# Reading a nanobody's interface with FeoA through its mutants

The target is the iron transporter FeoA from Gammaproteobacteria.

Target sequence: MLILSDLRAGDIGRVCGYYTGNIFYRQKLLAMGLVPNTQFLVIRKAPLGDPIQIQVRNFYLILRKDEAMQLIIEQVFG

Starting nanobody, numbered sequentially rather than by an antibody scheme: EVQLVESGGGLVQPGRSLTLSCAASGFTVSSSWMGWYRQAPGKQRELVAAIGLEITYYADSVKGRFTISRDNAKNSIYLQMNSLRPEDTALYYCARVRRIRTEGSDAVWGQGTQVTVSS

Co-folded model of the target and the binder:
């Protein structure tokens, strides 16, 4: 099981779900547009792993590490 | 089985436009991540633009000048290159990619089409 924090700049991911016990982060991630099946591109990841910049559709999102750890993803391969 | 055929390269003057095409077979472009890369003599191959399901991405050097697009009916991708500069001179490759890092090393590549921007 992969989370967004596991990906590197240039990786392509798809949202699969969220950690069950944290409805606050789930609501926040949904409000940002990170719904199941959304594909995203990891643009940049700061040296400490925080913040993480991703691209979803035509916009960029900045996530903190605690947010990124809640997002369950799969890596998309070509 | 999987094949990519680039076309549309040529010699053009600075400031002019050119459209590259890439026809794909053996897989569906609409469900794949595709990219345009280029390699100038003596340089490493570099990403120019990429297109996924809902995402388009551009190298900083081409933003605002180049547009990647997809025609699902023709199973093809395109690169519209406007305001061409001599430094855009390179062999341009179409690729199906797993990652969009500086080089698409796990990619399926075409043979390339030459673009030369010169007076």
């Amino acid at each position: 099981m992969l989370i967004l924090s596991d990906l590197r700049a240039g990786d392509i991911g798809r949202v699969c779900g969220y950690y069950t016990g944290n409805i606050f982060y789930r609501q926040k991630l949904l409000a940002m547009g990170l719904v199941p099946n959304t594909q995203f591109l990891v643009i940049r990841k700061a040296p400490l792993g925080d913040p993480i910049q991703i691209q979803v559709r035509n916009f960029y999102l900045i996530l903190r590490k605690d947010e990124a750890m809640q997002l369950i993803i799969e890596q998309v391969f070509g | 089985e999987v094949q990519l055929v680039e076309s549309g390269g040529g010699l053009v003057q600075p400031g002019r436009s050119l459209t590259l095409s890439c026809a794909a077979s053996g897989f569906t472009v609409s469900s794949s991540w595709m990219g345009w890369y280029r390699q100038a003599p003596g340089k490493q191959r570099e990403l120019v633009a990429a297109i996924g399901l809902e995402i388009t991405y551009y190298a900083d050097s081409v933003k605002g000048r180049f547009t990647i697009s997809r025609d699902n009916a023709k199973n093809s991708i395109y690169l519209q290159m406007n305001s061409l500069r001599p430094e855009d001179t390179a062999l341009y490759y179409c690729a199906r990619v797993r990652r969009i890092r500086t080089e698409g090393s796990d990619a399926v590549w075409g043979q390339g089409t030459q673009v030369t921007v010169s007076s």

Every structure and binding outcome here is computed, not measured.

## 1. I100→Q

In the binder's CDR3 loop, I100 rests against FeoA's G10 and L41 and shares a backbone hydrogen bond with G10. True or false: I100→Q weakens binding?

True: predicted binding falls sharply, and no reliable pose emerges. A polar amide probably suits the greasy L41 surface poorly. The starting design remains the template, the best design so far.

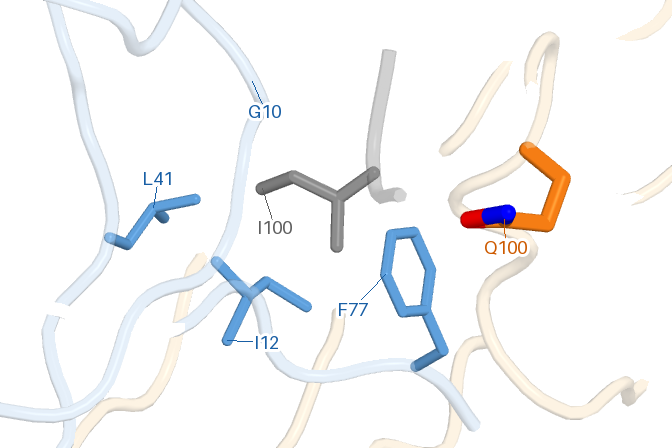
I100→Q overlaid on the template's pose near G10, I12, L41 and F77, with the old side chain gray, the new orange and target residues blue. The close-ups each come from a single predicted structure, whose polar contacts are dashed; the text goes by what most predictions agree on, which may be fewer bonds.

## 2. R96→G

R96, also in CDR3, touches the target's last residue, G78. Is R96→G an improvement or a regression?

A large predicted regression, with no dependable pose. Glycine removes the side chain and may also loosen the base of the loop. R96 stays.

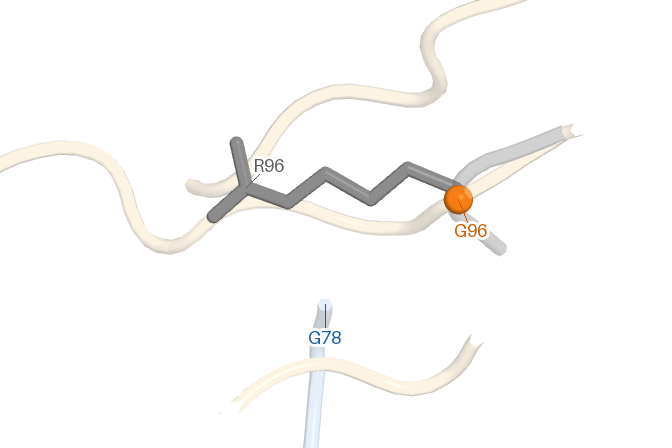
R96→G overlaid on the template's pose, beside target G78.

## 3. T56→Q

T56 in CDR2 hydrogen-bonds through its backbone to FeoA's Q55. How does T56→Q affect binding?

Predicted binding is about the same, so the template stands. Glutamine keeps the bond, and a backbone contact plausibly cares little about the side chain.

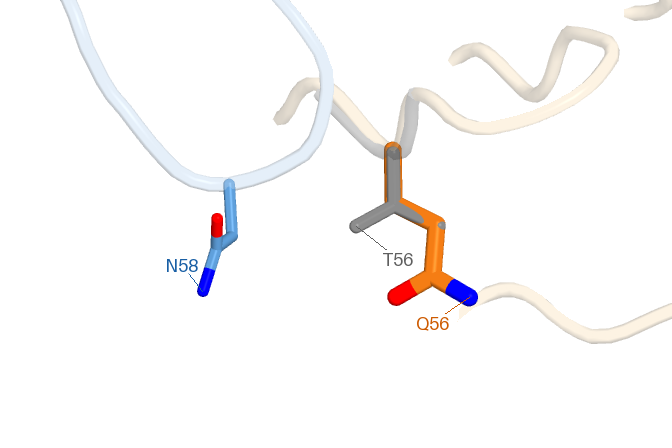
T56→Q beside target N58.

## 4. I100→L

I100 meets the target's G10 and L41. Is it true that I100→L makes a weaker binder?

No, it is predicted to be stronger, and becomes the template. Leucine keeps both contacts and the backbone bond, although the binder's R99 loses its salt bridge to FeoA's D11. Leucine's branching may fit better, but the contacts alone don't explain the gain.

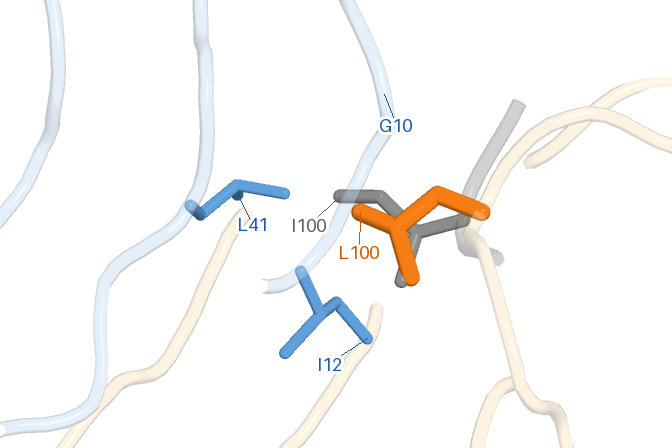
I100→L among target G10, I12 and L41.

## 5. I55→F and E103→R

The binder's I55 lies against FeoA's F40, Q55 and R57, while its E103 forms a salt bridge with FeoA's R8. Are I55→F and E103→R together a step forward or back?

A long step back in predicted binding, with no convincing pose. The ring could crowd its neighbors, and arginine could repel R8, but their effects can't be separated. Neither is kept.

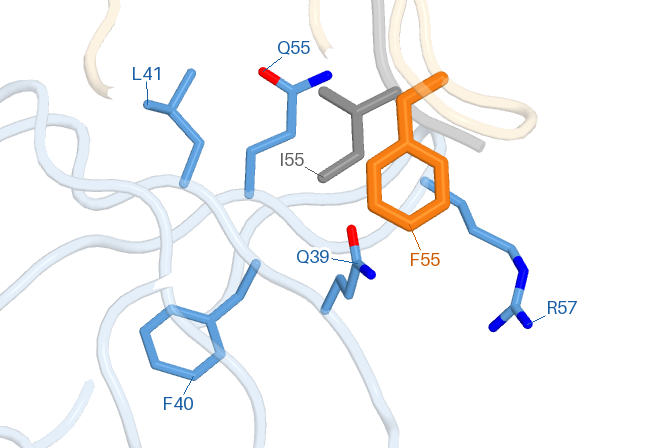
I55→F with target Q39, F40, L41, Q55 and R57.

## 6. L53→G

L53 in CDR2 leans on the target's Q39. What does L53→G do to binding?

It severely impairs modelled binding, and the mutant cannot be placed reliably. This template seems to depend on leucine's bulk or on a backbone stiffer than glycine's, and it stays unchanged.

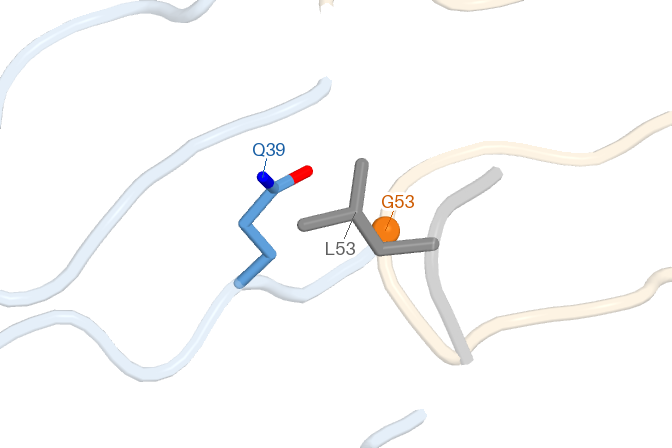
L53→G beside target Q39.

## 7. R99→N

R99 in CDR3 now only grazes FeoA's G10, D11, I12, Q75 and F77. True or false: R99→N weakens binding?

False: predicted binding improves, and this mutant becomes the template. Asparagine just brushes G10, D11 and I12. No new bond explains the gain, though a compact residue may be easier to accommodate than a long, underused arginine.

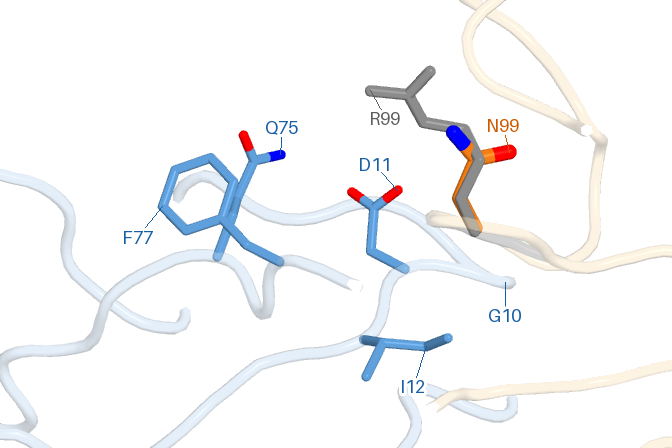
R99→N near target G10, D11, I12, Q75 and F77.

## 8. L53→S and R101→Y

The binder's L53 touches FeoA's Q39. Its R101 lies against the target's like-charged R8, hydrogen-bonds to the A9 backbone and forms a salt bridge with D11. Do L53→S and R101→Y bring an improvement or a regression?

A predicted regression, so both are dropped. Serine hydrogen-bonds to Q39, while tyrosine meets FeoA's A9, G10 and I43 and bonds to the I43 backbone. Among other shifts, the binder's W33 loses its bond to Q39. The missing salt bridge may matter, but serine could share the blame.

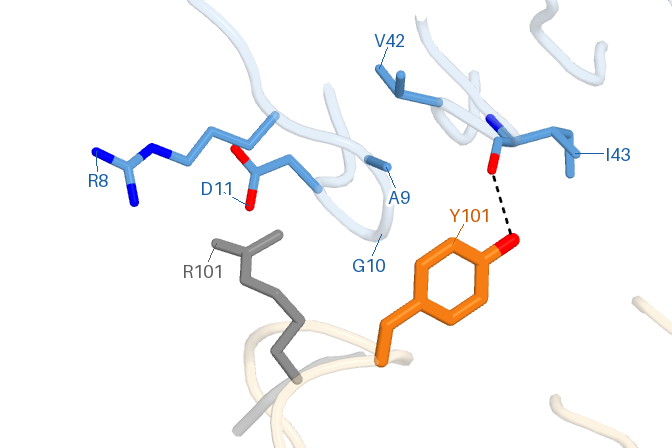
R101→Y with target R8, A9, G10, D11 and I43.

## 9. R101→F

R101 engages the target's R8, A9 and D11. How does binding respond to R101→F alone?

Predicted binding is impaired, and R101 stays. The ring contacts FeoA's A9, G10 and I43, and the binder's N99 gains hydrogen bonds. However, the D11 salt bridge disappears, as does the one from binder E103 to R8. This target loop appears to value charge pairing over aromatic packing.

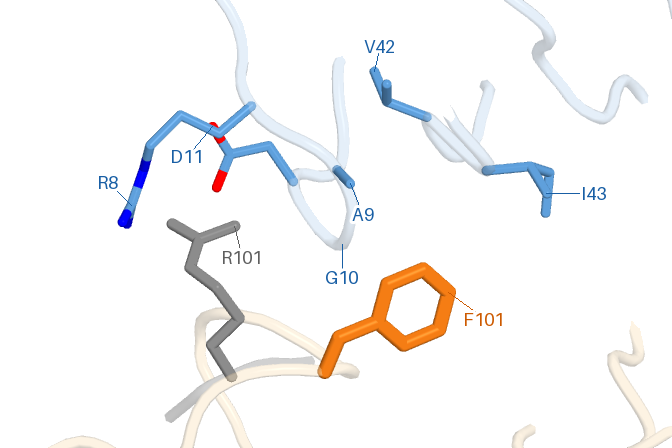
R101→F with target R8, A9, G10, D11 and I43.

## 10. E54→W

E54 in CDR2 sits against FeoA's R57 in a salt bridge. Is it true that E54→W weakens binding?

Yes, the prediction is weaker, so E54 remains. Tryptophan still touches R57, but that contact apparently cannot replace an opposite charge.

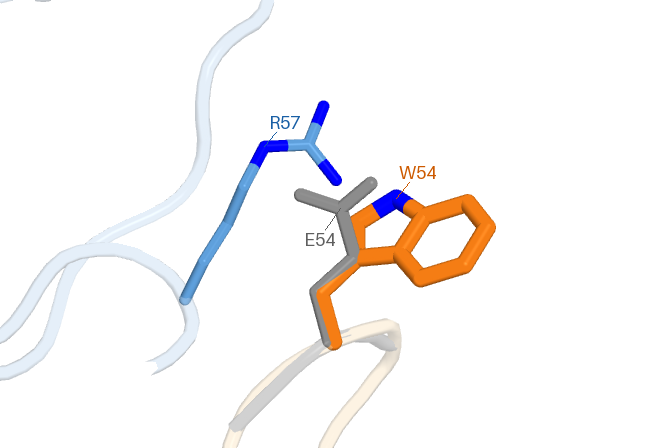
E54→W beside target R57.

## 11. W33→L and L53→G

W33 in CDR1 contacts FeoA's I12 and hydrogen-bonds to its Q39, which the binder's L53 also touches. Are W33→L and L53→G together a gain or a loss?

A predicted gain, and both enter the template. L33 reaches the target's I12 and F77, while G53 only skims Q39 and F77. The binder's E54 now lies against Q39 and bonds to it through its backbone, and I55 gains target I12. In exchange, CDR2 gives up some packing against FeoA's Q55 and R57.

L53→G alone is very damaging in an earlier template, so context matters. Perhaps shrinking both side chains lets CDR2 settle differently.

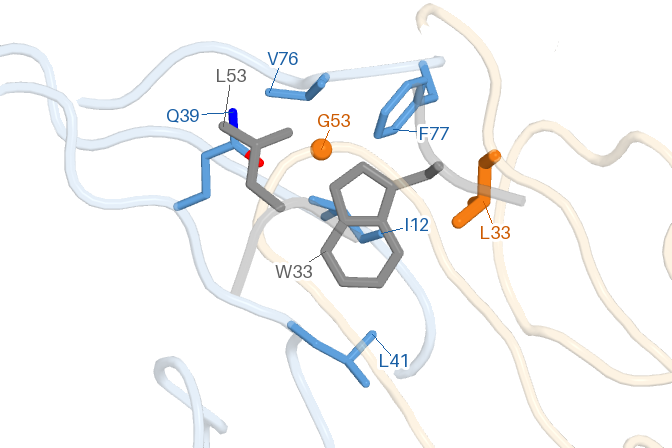
W33→L and L53→G with target I12, Q39, L41 and F77.

## 12. L33→R

L33 nestles against FeoA's I12 and F77. What is the effect of L33→R?

Computed binding is greatly impaired, leaving no trustworthy pose. Burying a charge against these hydrophobic side chains is probably costly. Leucine stays.

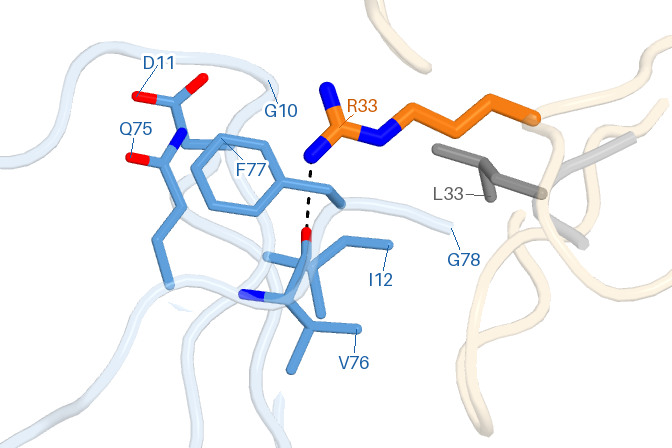
L33→R near target residues including I12 and F77.

## 13. G53→S

The binder's G53 has only glancing contact with target Q39 and F77. True or false: G53→S makes a weaker binder?

True, by prediction, so glycine is kept. Serine hydrogen-bonds to Q39, but the binder's E54 loses its backbone bond to that residue. Even a small side chain may disturb the loop's new fit.

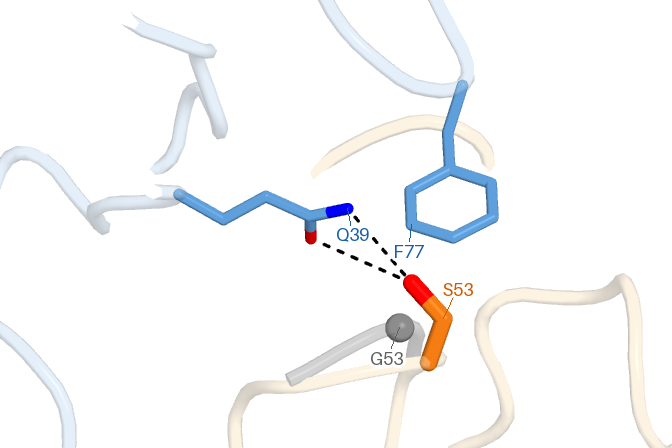
G53→S near target Q39 and F77.

## 14. S31→H and G52→L

The binder's S31 and G52 both graze FeoA's F77, and G52 also brushes its Q39. Do S31→H and G52→L improve on the template or fall behind it?

They fall far behind in predicted binding and are discarded. Histidine finds no stable contact, while leucine reaches target I12. CDR2 gains contacts with FeoA's Q55 and R57, but binder L33 loses F77 and E54 loses Q39. Bulk at position 52 may displace the loop, though neither substitution is tested alone.

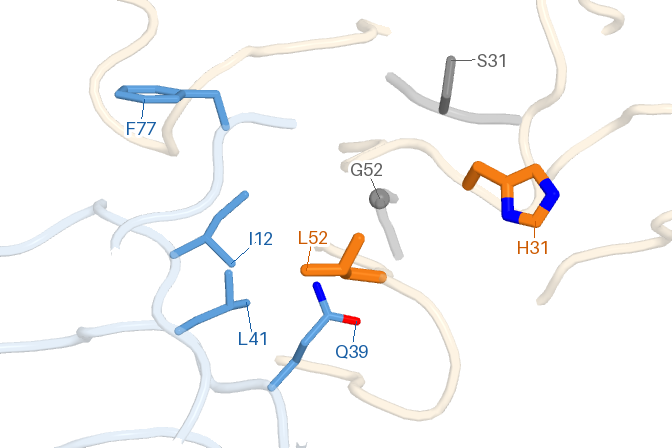
S31→H and G52→L with target I12, Q39, L41 and F77.

## 15. N99→G

N99 lightly touches the target's G10 and D11. How does N99→G fare?

Modelled binding is impaired, and N99 stays. Glycine only skims G10, and the binder's R101 no longer rests against FeoA's R8. Asparagine may help by holding CDR3 in shape.

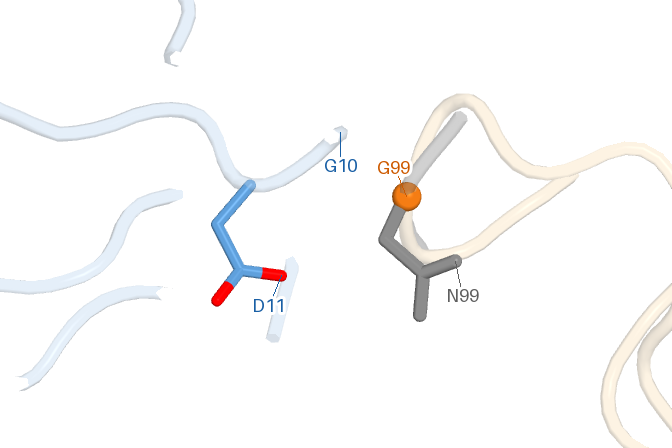
N99→G beside target G10 and D11.

## 16. G53→D

G53 sits at the fringe of FeoA's Q39 and F77. Is it true that G53→D weakens binding?

Yes, predicted binding drops and the template stands. Aspartate touches Q39 and hydrogen-bonds to it, so the contacts don't explain the loss. Stripping water from its charge, or losing glycine's backbone freedom, may outweigh the bond.

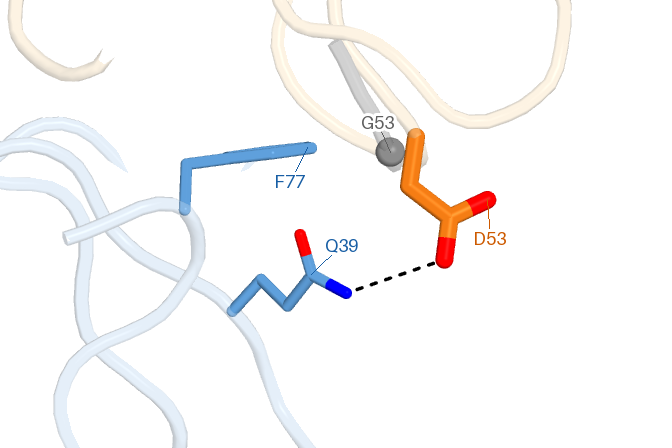
G53→D near target Q39 and F77.

## 17. Y57→F and L100→Y

The binder's Y57 covers FeoA's L41 and I43. Its L100 touches target G10 and L41, with a backbone bond to G10. Are Y57→F and L100→Y an improvement or a regression?

A large predicted regression, so neither is kept. Both rings retain their packing partners, but position 100 loses the backbone bond. Although binder N99 gains hydrogen bonds, L33 parts from target I12 and R101 from target R8. An oversized tyrosine is a plausible cause, but Y57→F cannot be ruled out.

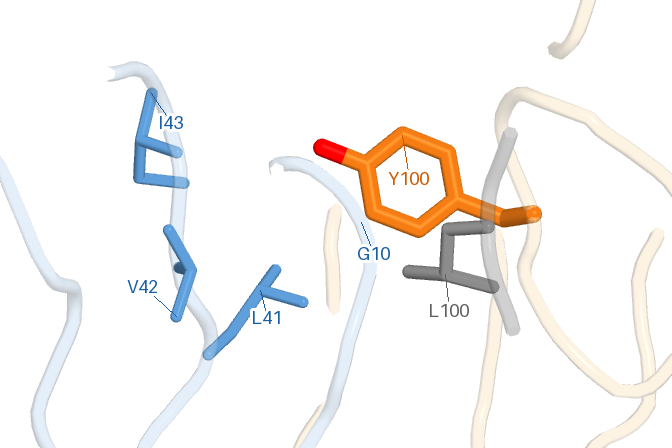
L100→Y with target G10, L41, V42 and I43.

## What FeoA wants from a binder

The best design is mutant 11, carrying W33→L, L53→G, R99→N and I100→L. It is predicted to bind far better than the start, with moderate confidence in its modelled interface.

Final sequence: EVQLVESGGGLVQPGRSLTLSCAASGFTVSSSLMGWYRQAPGKQRELVAAIGGEITYYADSVKGRFTISRDNAKNSIYLQMNSLRPEDTALYYCARVRNLRTEGSDAVWGQGTQVTVSS

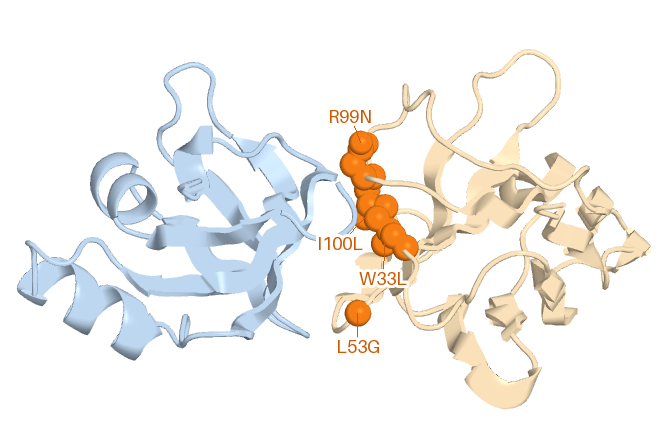
The final complex, with FeoA pale blue, the binder pale orange and side chains that differ from the start as orange spheres.

The predictions favor a hydrophobic center, with binder L33, I55, Y57 and L100 covering FeoA's I12, F40, L41, I43 and F77. Leucine is the best residue tried at 33 and 100. The backbones of binder E54, T56 and L100 add hydrogen bonds to target Q39, Q55 and G10, respectively.

Around that center, they favor complementary charges: binder R101 with target D11, binder E103 with target R8, and glutamate over tryptophan at 54. A compact asparagine suits 99, and glycine suits 53 when paired with L33.

They argue against arginine at 33, glutamine at 100, aromatic rings at 101 and glycine at 96 or 99. Bulk at 52, 55 or 100 is also suspect, though that evidence comes only from paired substitutions.